Our target is the plasmid pRiA4b ORF-3-like protein from Hyphomicrobiales, and here is its sequence: MVLKSTTKRRSPTILQFRIFLKDVSPMVWRRVQVPSTMTLREFHGVLQVVMGWESIHLYQFVIRTVRYGSWETAANSPKVALDDLKLGKGSRFLYEYDLNIPWEHEIRLEERGSVKPETRYPNCPGGDGNCPQEDCGGPEGWMWRQDNAFGYEMVEDGGDAGRCVAPAVP

And here is the 70-residue minibinder we start from: MNVKQVALLVTRVEPLPNGDRLVRFRVEYLDEDTDIYIILDVTVIVPKDKSPNDESHKVADKILEELRAQ

The two are predicted to dock like this:
């Protein structure tokens, strides 16, 4: 995504988050950098891309016990900007995707910074681990399948060059 | 469409014998009126002297223009 300054001119800060997929082994994690003006609805989209998922299930964020998500009668609107959530360094919250067979993520705010010149946001400067297929039966289904499945490596050129990829699964 | 690009991630970079790269990226757009997410997996050949990330974004920008024209 390219930041578009087509509205009231505000310079966003950049929030760096660490995302851990819970209850899977080996560990699956990603690091993302997003503008602070991004809404939770948009952040859901970023999370889907870095997990290799298709945005086809209901989701929610749980932030200091308040729910924001796509199930309108069970959660507040996700059109809330990250700036409005008053997150401090080290803040942690949950992201749940597929509210029937949930994938739970712990998300931690690692750093705030300014927009770097010539850098596109959001981006994914780090990560590790093969992401499960989203409909594999959740963490239990994924752990069972690993006895009989082939995983794929991260980016072939080393992964530490500021790129982050979701592993492909056939 | 009233659409914006939400995210782009290069998912695979495969070197080719001549030094070019076969690059796969995933890009996501959000239709702001309907809350529909459009996810595309795109494969491009990136010349050896160009950045996979920059070239992927150029392709995604052209796709965004096409989506907005609808």
């Amino acid at each position: 995504m390219v930041l578009k300054s087509t509205t009231k001119r505000r310079s966003p800060t950049i929030l760096q988050f660490r995302i851990f997929l819970k209850d899977v082994s080996p560990m699956v994690w990603r690091r993302v950098q997003v503008p602070s003006t991004m809404t939770l609805r948009e952040f859901h989209g970023v999370l889907q891309v870095v997990m290799g998922w298709e945005s086809i299930h209901l989701y929610q964020f749980v932030i200091r016990t308040v729910r924001y998500g796509s199930w309108e009668t069970a959660a507040n609107s996700p059109k809330v900007a990250l700036d409005d959530l008053k997150l401090g360094k080290g803040s942690r919250f949950l992201y749940e995707y597929d509210l029937n067979i949930p994938w739970e993520h712990e998300i931690r705010l690692e750093e705030r910074g300014s927009v770097k010149p010539e850098t596109r946001y959001p981006n994914c400067p780090g990560g590790d681990g093969n992401c499960p297929q989203e409909d594999c039966g959740g963490p239990e289904g994924w752990m069972w399948r690993q006895d009989n499945a082939f995983g794929y490596e991260m980016v072939e050129d080393g992964g530490d060059a500021g790129r982050c990829v979701a592993p492909a699964v056939p | 469409m009233n659409v914006k690009q939400v995210a782009l991630l290069v998912t695979r970079v495969e070197p080719l014998p001549n030094g070019d790269r076969l690059v796969r990226f995933r890009v996501e757009y959000l239709d702001e009126d309907t809350d529909i997410y459009i996810i595309l997996d795109v494969t491009v050949i990136v010349p050896k002297d160009k950045s996979p990330n920059d070239e992927s974004h150029k392709v995604a920008d052209k796709i965004l223009e096409e989506l907005r024209a609808q």

The site is built around a target helix that carries Arg41 and Glu42, then Gly45, then a hydrophobic patch at Val46 and Val49. Beyond it lies a loop that includes Gly52 through Ser55, and another loop supplies Arg120. The binder covers this surface with three strands. Its first strand brings Lys4, Val6, Ala7 and Leu9, the second Arg26, Glu28 and Leu30, and the third Asp35, Tyr37 and Ile39, while its helix reaches the target's Arg120.

Every structure and outcome here is computed, with each effect inferred from how a model rates the predicted interface, and nothing is measured. We compare each mutant with the best design so far, which I'll call the working design.

We begin in a binder loop with Glu32→Leu, which ranks better. The glutamate has mixed company, forming a salt bridge with the target's Arg41 while sitting near the negative charge of its Glu42. Leucine rests against Arg41 and makes a backbone hydrogen bond to it. Plausibly, relief from repulsion and the new packing together outweigh the lost salt bridge. Leu32 goes into the working design.

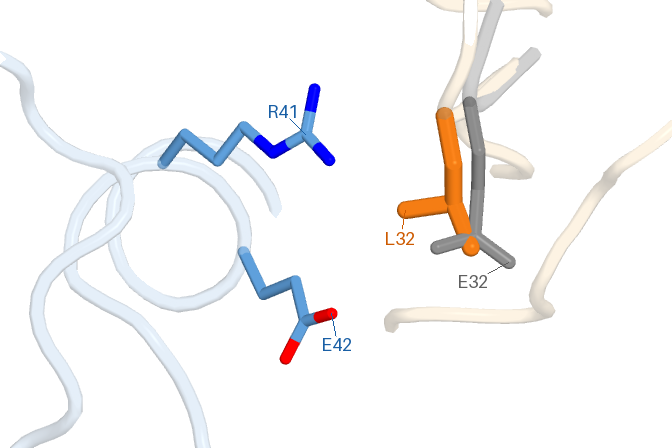
Glu32→Leu beside target Arg41 and Glu42, with the old side chain in gray, the new one in orange and the target's residues in blue. Throughout, dashed lines are the polar contacts of just the one model drawn; only those that persist from model to model count as bonds in the text.

Pro52→Ala, in the binder's helix, is predicted to be neutral. Neither residue makes lasting contact with the target, so the interface has little to gain or lose directly. We keep the proline.

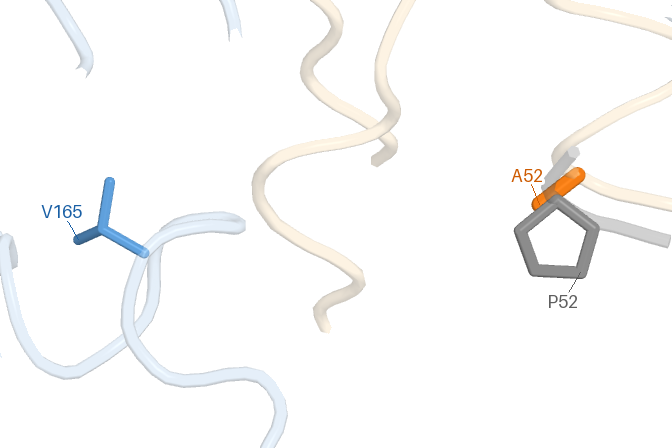
Pro52→Ala, shown with target Val165.

On the third strand, Asp35→Trp ranks far worse. The aspartate forms a salt bridge with target Arg41, and the swap replaces that small acid with a large, uncharged ring system. The mutant cannot be placed on the target with any confidence, so I can't tell you what the tryptophan touches. Asp35 stays.

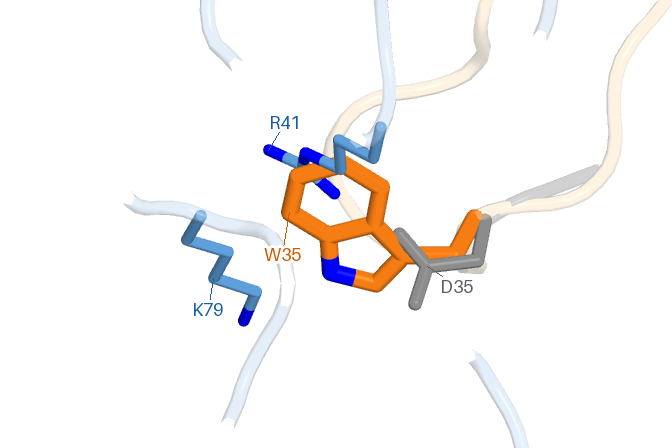
Asp35→Trp, with the mutant laid onto the earlier design's pose, near target Arg41 and Lys79.

At the same position, Asp35→Tyr is predicted to diminish binding sharply. Tyrosine has a hydroxyl but no negative charge to offer target Arg41, and again no reliable complex emerges. Both aromatic swaps suggest that the salt bridge matters, although each also adds bulk, and we can't separate the two effects. We hold on to the aspartate.

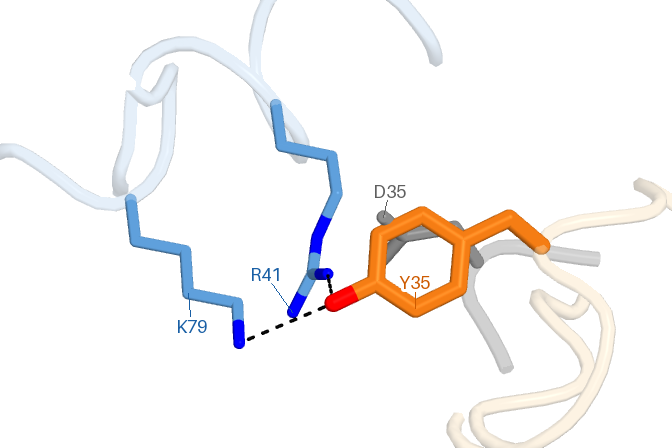
Asp35→Tyr, with target Arg41 and Lys79.

Further along that strand comes Ile39→Pro, and it ranks far better. Both residues lie against target Glu54, but the binder settles into a different pose. Its Arg26 gains a salt bridge to Glu54 and trades a hydrogen bond to the target's Gly52 backbone for packing there. Binder Tyr37 now leans on target Arg41, while binder Glu28 loses touch with target Val49. The benefit may come from this wider rearrangement, since the local contact is unchanged. We carry Pro39 forward alongside Leu32.

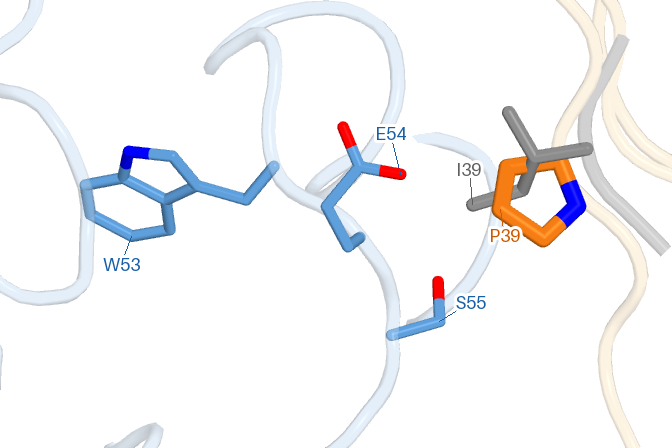
Ile39→Pro next to target Trp53, Glu54 and Ser55.

Now to the second strand, where Leu30→Tyr is predicted to be strongly deleterious. Leucine sits against target Arg41, whose side chain has a nonpolar stem as well as a charged tip. With tyrosine, the model finds no convincing way to dock the binder. Perhaps the larger, more polar ring fits poorly where several binder residues already gather. We leave that swap behind.

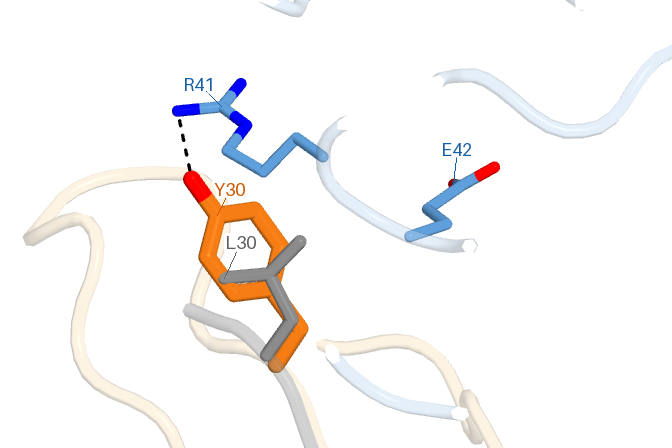
Leu30→Tyr, with target Arg41 and Glu42.

Arg26→Tyr, on the same strand, ranks far worse. Consider what this arginine does on the target: it touches Val49 and Gly52, hydrogen-bonds to the Trp53 backbone and pairs with Glu54. A stiff, neutral tyrosine is unlikely to match that combination of reach and charge, and the mutant's placement is too uncertain to interpret. Arg26 remains.

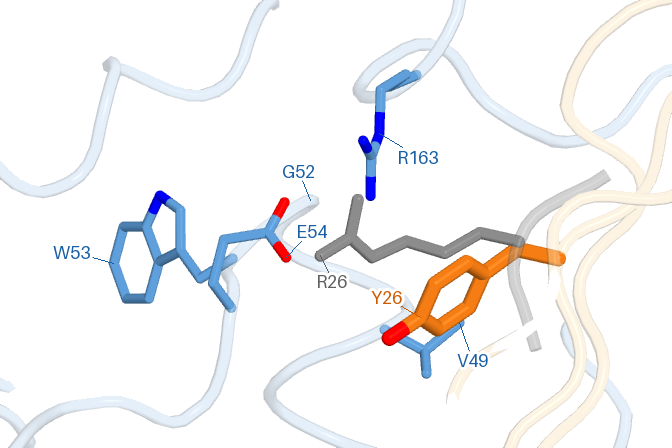
Arg26→Tyr among target Val49, Gly52, Trp53, Glu54 and Arg163.

Back on the third strand, Tyr37→Gln is predicted to diminish binding. In the working design, the tyrosine lies across target Arg41, His44, Gly45 and Ser55, with hydrogen bonds to the Arg41 backbone and to Tyr59. Glutamine offers only a hydrogen bond to His44 and contact with Ser55. Binder Leu9 also comes away from target Val49, and binder Glu28 from target Gly45. An amide seems a poor stand-in for the broad ring and its hydroxyl, so we keep Tyr37.

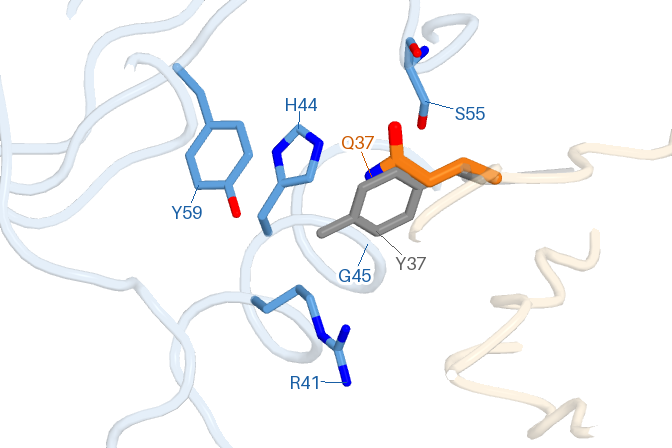
Tyr37→Gln, with target Arg41, His44, Gly45, Ser55 and Tyr59.

We return to binder position 30 for Leu30→Asp, which ranks far worse. You might expect an acid to suit target Arg41, but the mutant has no trustworthy bound structure. Taken with the tyrosine result, this suggests that leucine's nonpolar shape is what suits the arginine's flank. Nearby acids, such as target Glu42, might also repel an aspartate. Leu30 stays.

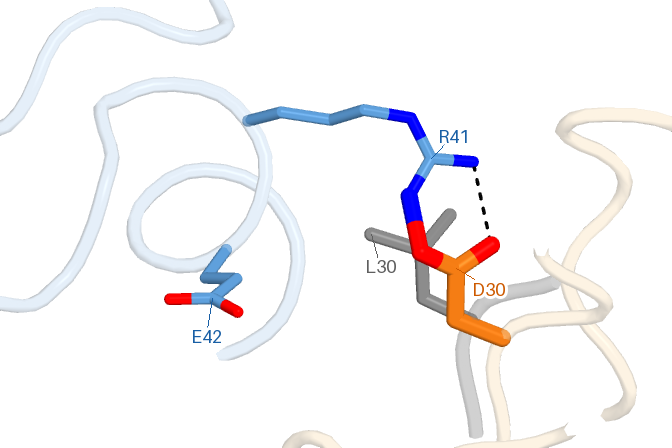
Leu30→Asp beside target Arg41 and Glu42.

Next is Glu28→Met on the second strand, a swap predicted to boost binding. Glutamate lies over target Gly45 and hydrogen-bonds to target Ser55. Methionine gives up that bond, keeps the Gly45 contact and reaches target Val49. Glycine leaves open space on a helix face, and a flexible nonpolar chain probably covers it at less cost than a carboxylate that must shed water. Met28 joins Leu32 and Pro39 in the working design.

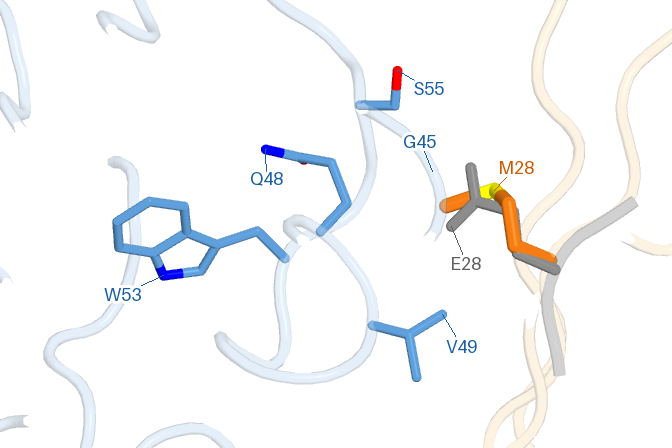
Glu28→Met, with target Gly45, Gln48, Val49, Trp53 and Ser55.

Over on the first strand, Ala7→Glu ranks worse. Alanine nestles against target Val46 and Val49. Glutamate touches those and target Pro122, the pose shifts, and binder Leu9 picks up target Pro167. So added contact doesn't guarantee a better rank, and the likely cost here is a negative charge in hydrophobic surroundings. We keep Ala7.

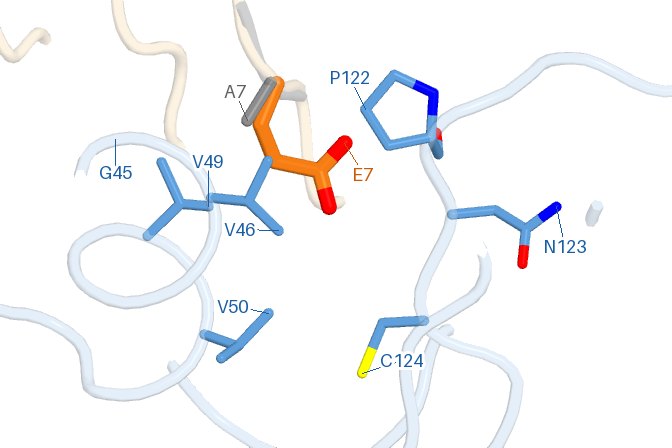
Ala7→Glu amid target residues including Val46, Val49, Val50 and Pro122.

In the binder's helix, His57→Tyr ranks about the same as the working design. Histidine rests against target Arg120 and so does tyrosine, with one flat ring apparently standing in for another. The swap isn't carried forward.

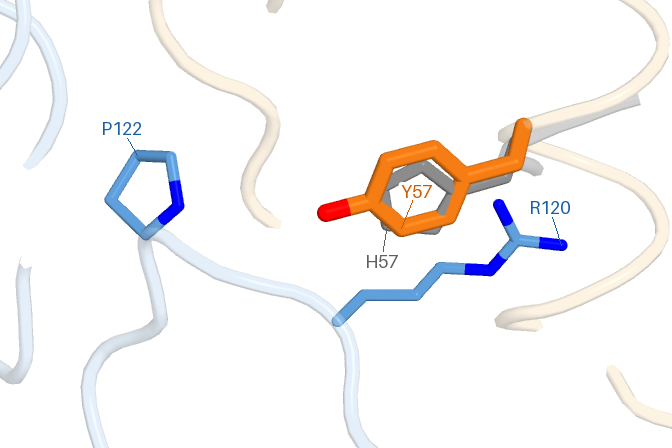
His57→Tyr near target Arg120 and Pro122.

What about His57→Trp? It is predicted to be neutral. The larger ring meets the same partner, target Arg120, and finds no new one. Ring size seems to matter little among these side chains, and His57 stays.

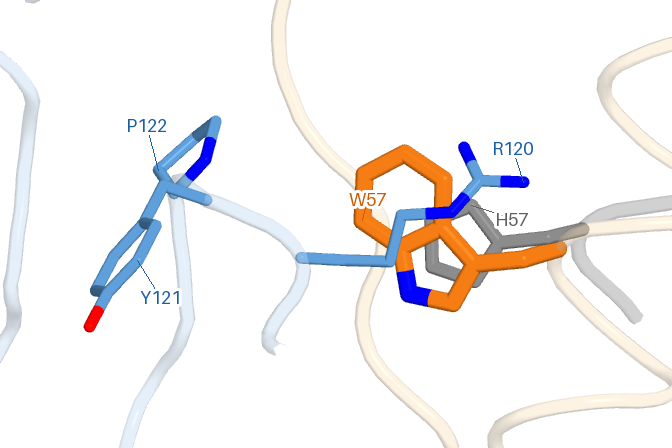
His57→Trp, with target Arg120, Tyr121 and Pro122.

Ala7→His takes us back to the first strand and leaves the ranking essentially unchanged. The binder shifts, and histidine adds target Pro122 to alanine's contacts with target Val46 and Val49. Those are the very partners glutamate has at this position, which supports the idea that its trouble is charge more than size. With nothing gained, we retain alanine.

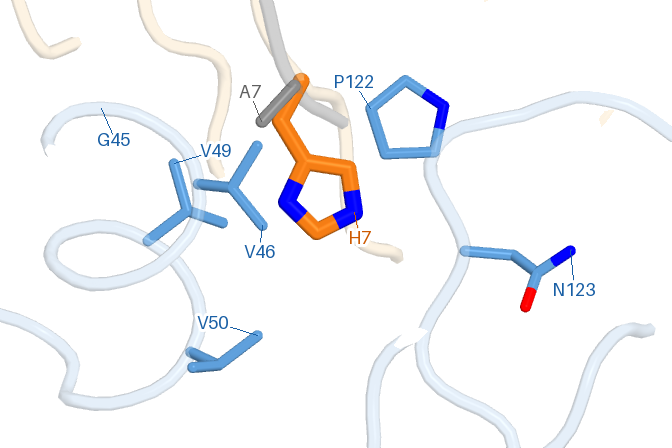
Ala7→His among target residues including Val46, Val49, Val50 and Pro122.

Next door, Val6→Lys is predicted to diminish binding greatly. Valine fits against target Glu42 and Gly45. Lysine loses those contacts and, in an altered pose, ends up near the positive charge of target Arg120, while binder Lys4 stops packing against Glu42. Lost packing and charge repulsion could both contribute. Val6 is kept.

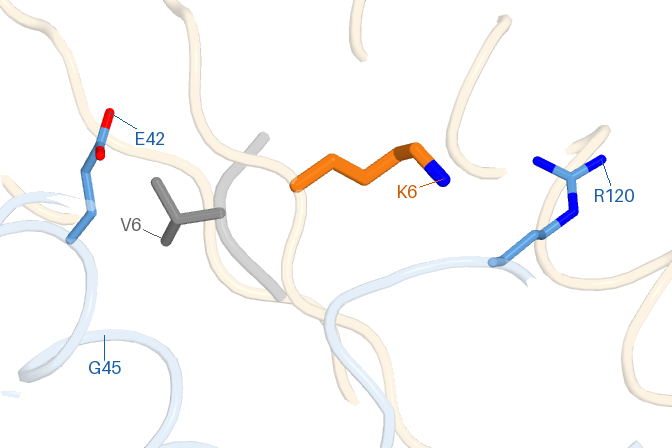
Val6→Lys, with target Glu42, Gly45 and Arg120.

On the third strand, Pro39→Tyr ranks about level with the working design. Tyrosine keeps proline's contact with target Glu54 and adds target Trp53. As the pose adjusts, binder Arg26 moves its hydrogen bond from the backbone of target Trp53 to that of Val49. Binder Met28 gains target Gln48, and binder Tyr37 loses target Gly45. These changes may roughly cancel, and they suggest that the advantage over isoleucine doesn't require proline's unusual backbone. We continue with Pro39.

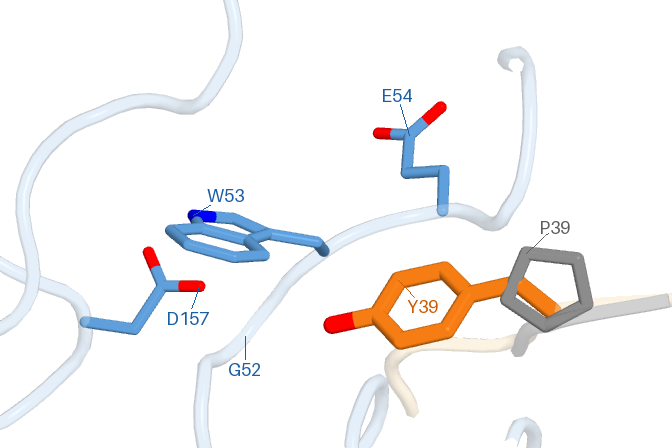
Pro39→Tyr beside target Gly52, Trp53, Glu54 and Asp157.

Now take Met28→Tyr on the second strand, which is predicted to be strongly deleterious. Locally it looks attractive, since tyrosine keeps methionine's contacts with target Gly45 and Val49, adds Gln48 and hydrogen-bonds to the Trp53 backbone. But look at its neighbours. Binder Arg26 leaves target Val49, binder Leu32 loses its backbone hydrogen bond to target Arg41, and binder Tyr37 loses its bond to target Tyr59. My reading is that the rigid ring is accommodated at their expense. We stay with methionine.

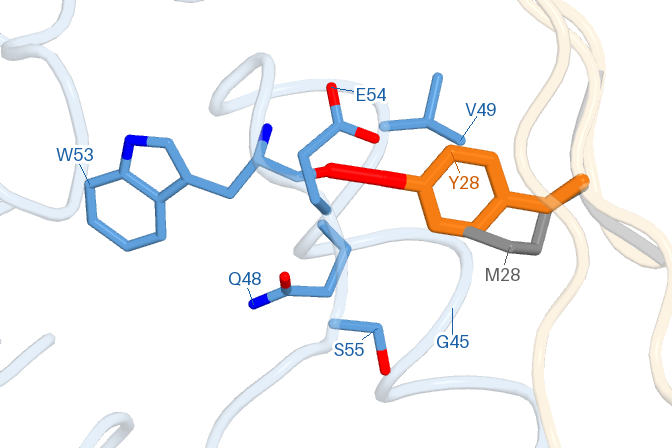
Met28→Tyr, with target Gly45, Gln48, Val49, Trp53, Glu54 and Ser55.

The binder's own position 41 is on the third strand, and there Asp41→Glu is predicted to be neutral. Aspartate sits near the like charge of target Glu54, whereas glutamate has no persistent target contact. Any relief may be offset by binder Arg26, which loses its contact with target Val49 and its hydrogen bond to the Trp53 backbone. The aspartate remains.

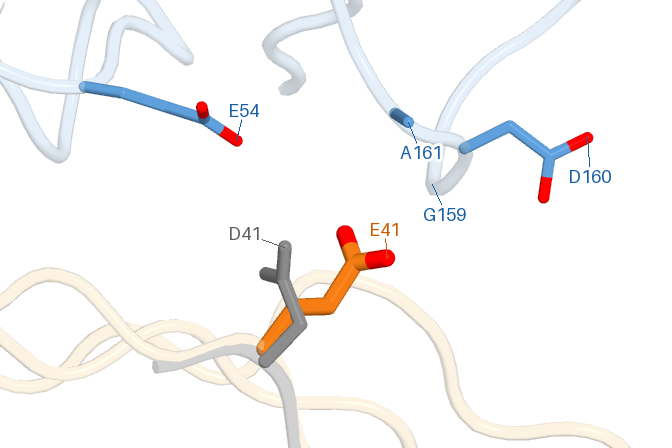
Asp41→Glu on the binder, with target Glu54, Gly159, Asp160 and Ala161.

In a binder loop, Ser51→Asp makes no appreciable difference to the ranking. Neither serine nor aspartate engages the target consistently, so the added charge has no evident partner. We keep Ser51.

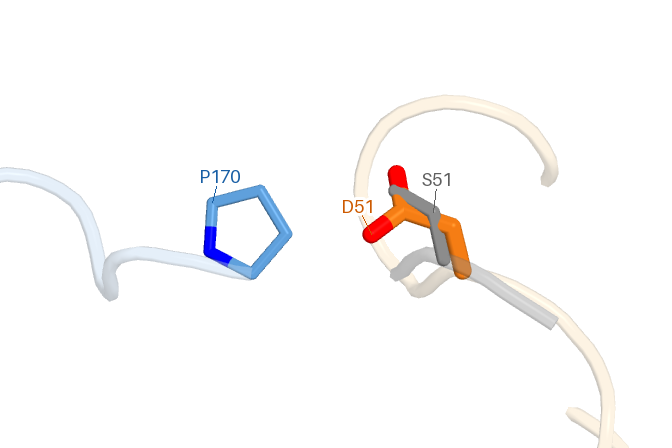
Ser51→Asp, shown with target Pro170.

That leaves our best design overall, which carries Glu28→Met, Glu32→Leu and Ile39→Pro. It ranks far better than the start, and its interface is predicted with confidence.

Here is its sequence: MNVKQVALLVTRVEPLPNGDRLVRFRVMYLDLDTDIYIPLDVTVIVPKDKSPNDESHKVADKILEELRAQ

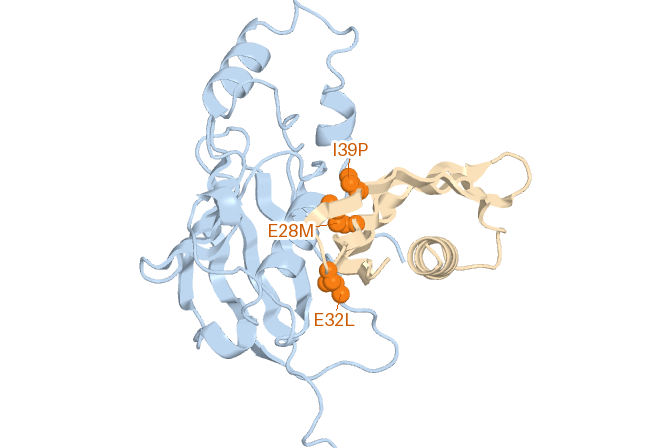
The whole final complex, with the target in pale blue, the binder in pale orange and the side chains that differ from the start as orange spheres.

So what does this target want from a binder? Over its Gly45, Val46 and Val49, the predictions favor a largely nonpolar face, supplied by binder Val6, Ala7, Leu9 and the flexible Met28, though Leu9 itself is untested. Around the target's Arg41, they favor leucines at binder positions 30 and 32, a small acid at 35, and a tyrosine at 37 that both packs and hydrogen-bonds. At the target's Glu54 loop, they favor the long, positively charged Arg26 on the binder, with proline or tyrosine preferred to isoleucine at position 39.

There is some freedom, too. Binder position 57 accepts each ring tried, position 7 tolerates histidine, and the swaps at 41, 51 and 52 are predicted to be neutral.

As for what to avoid, the predictions disfavor acids at binder positions 7, 28, 30 and 32, lysine at 6, glutamine at 37, and bulky aromatics at 26, 28, 30 and 35. They favor charge where it has a well-placed partner, and side chains that fit without disturbing the contacts around them.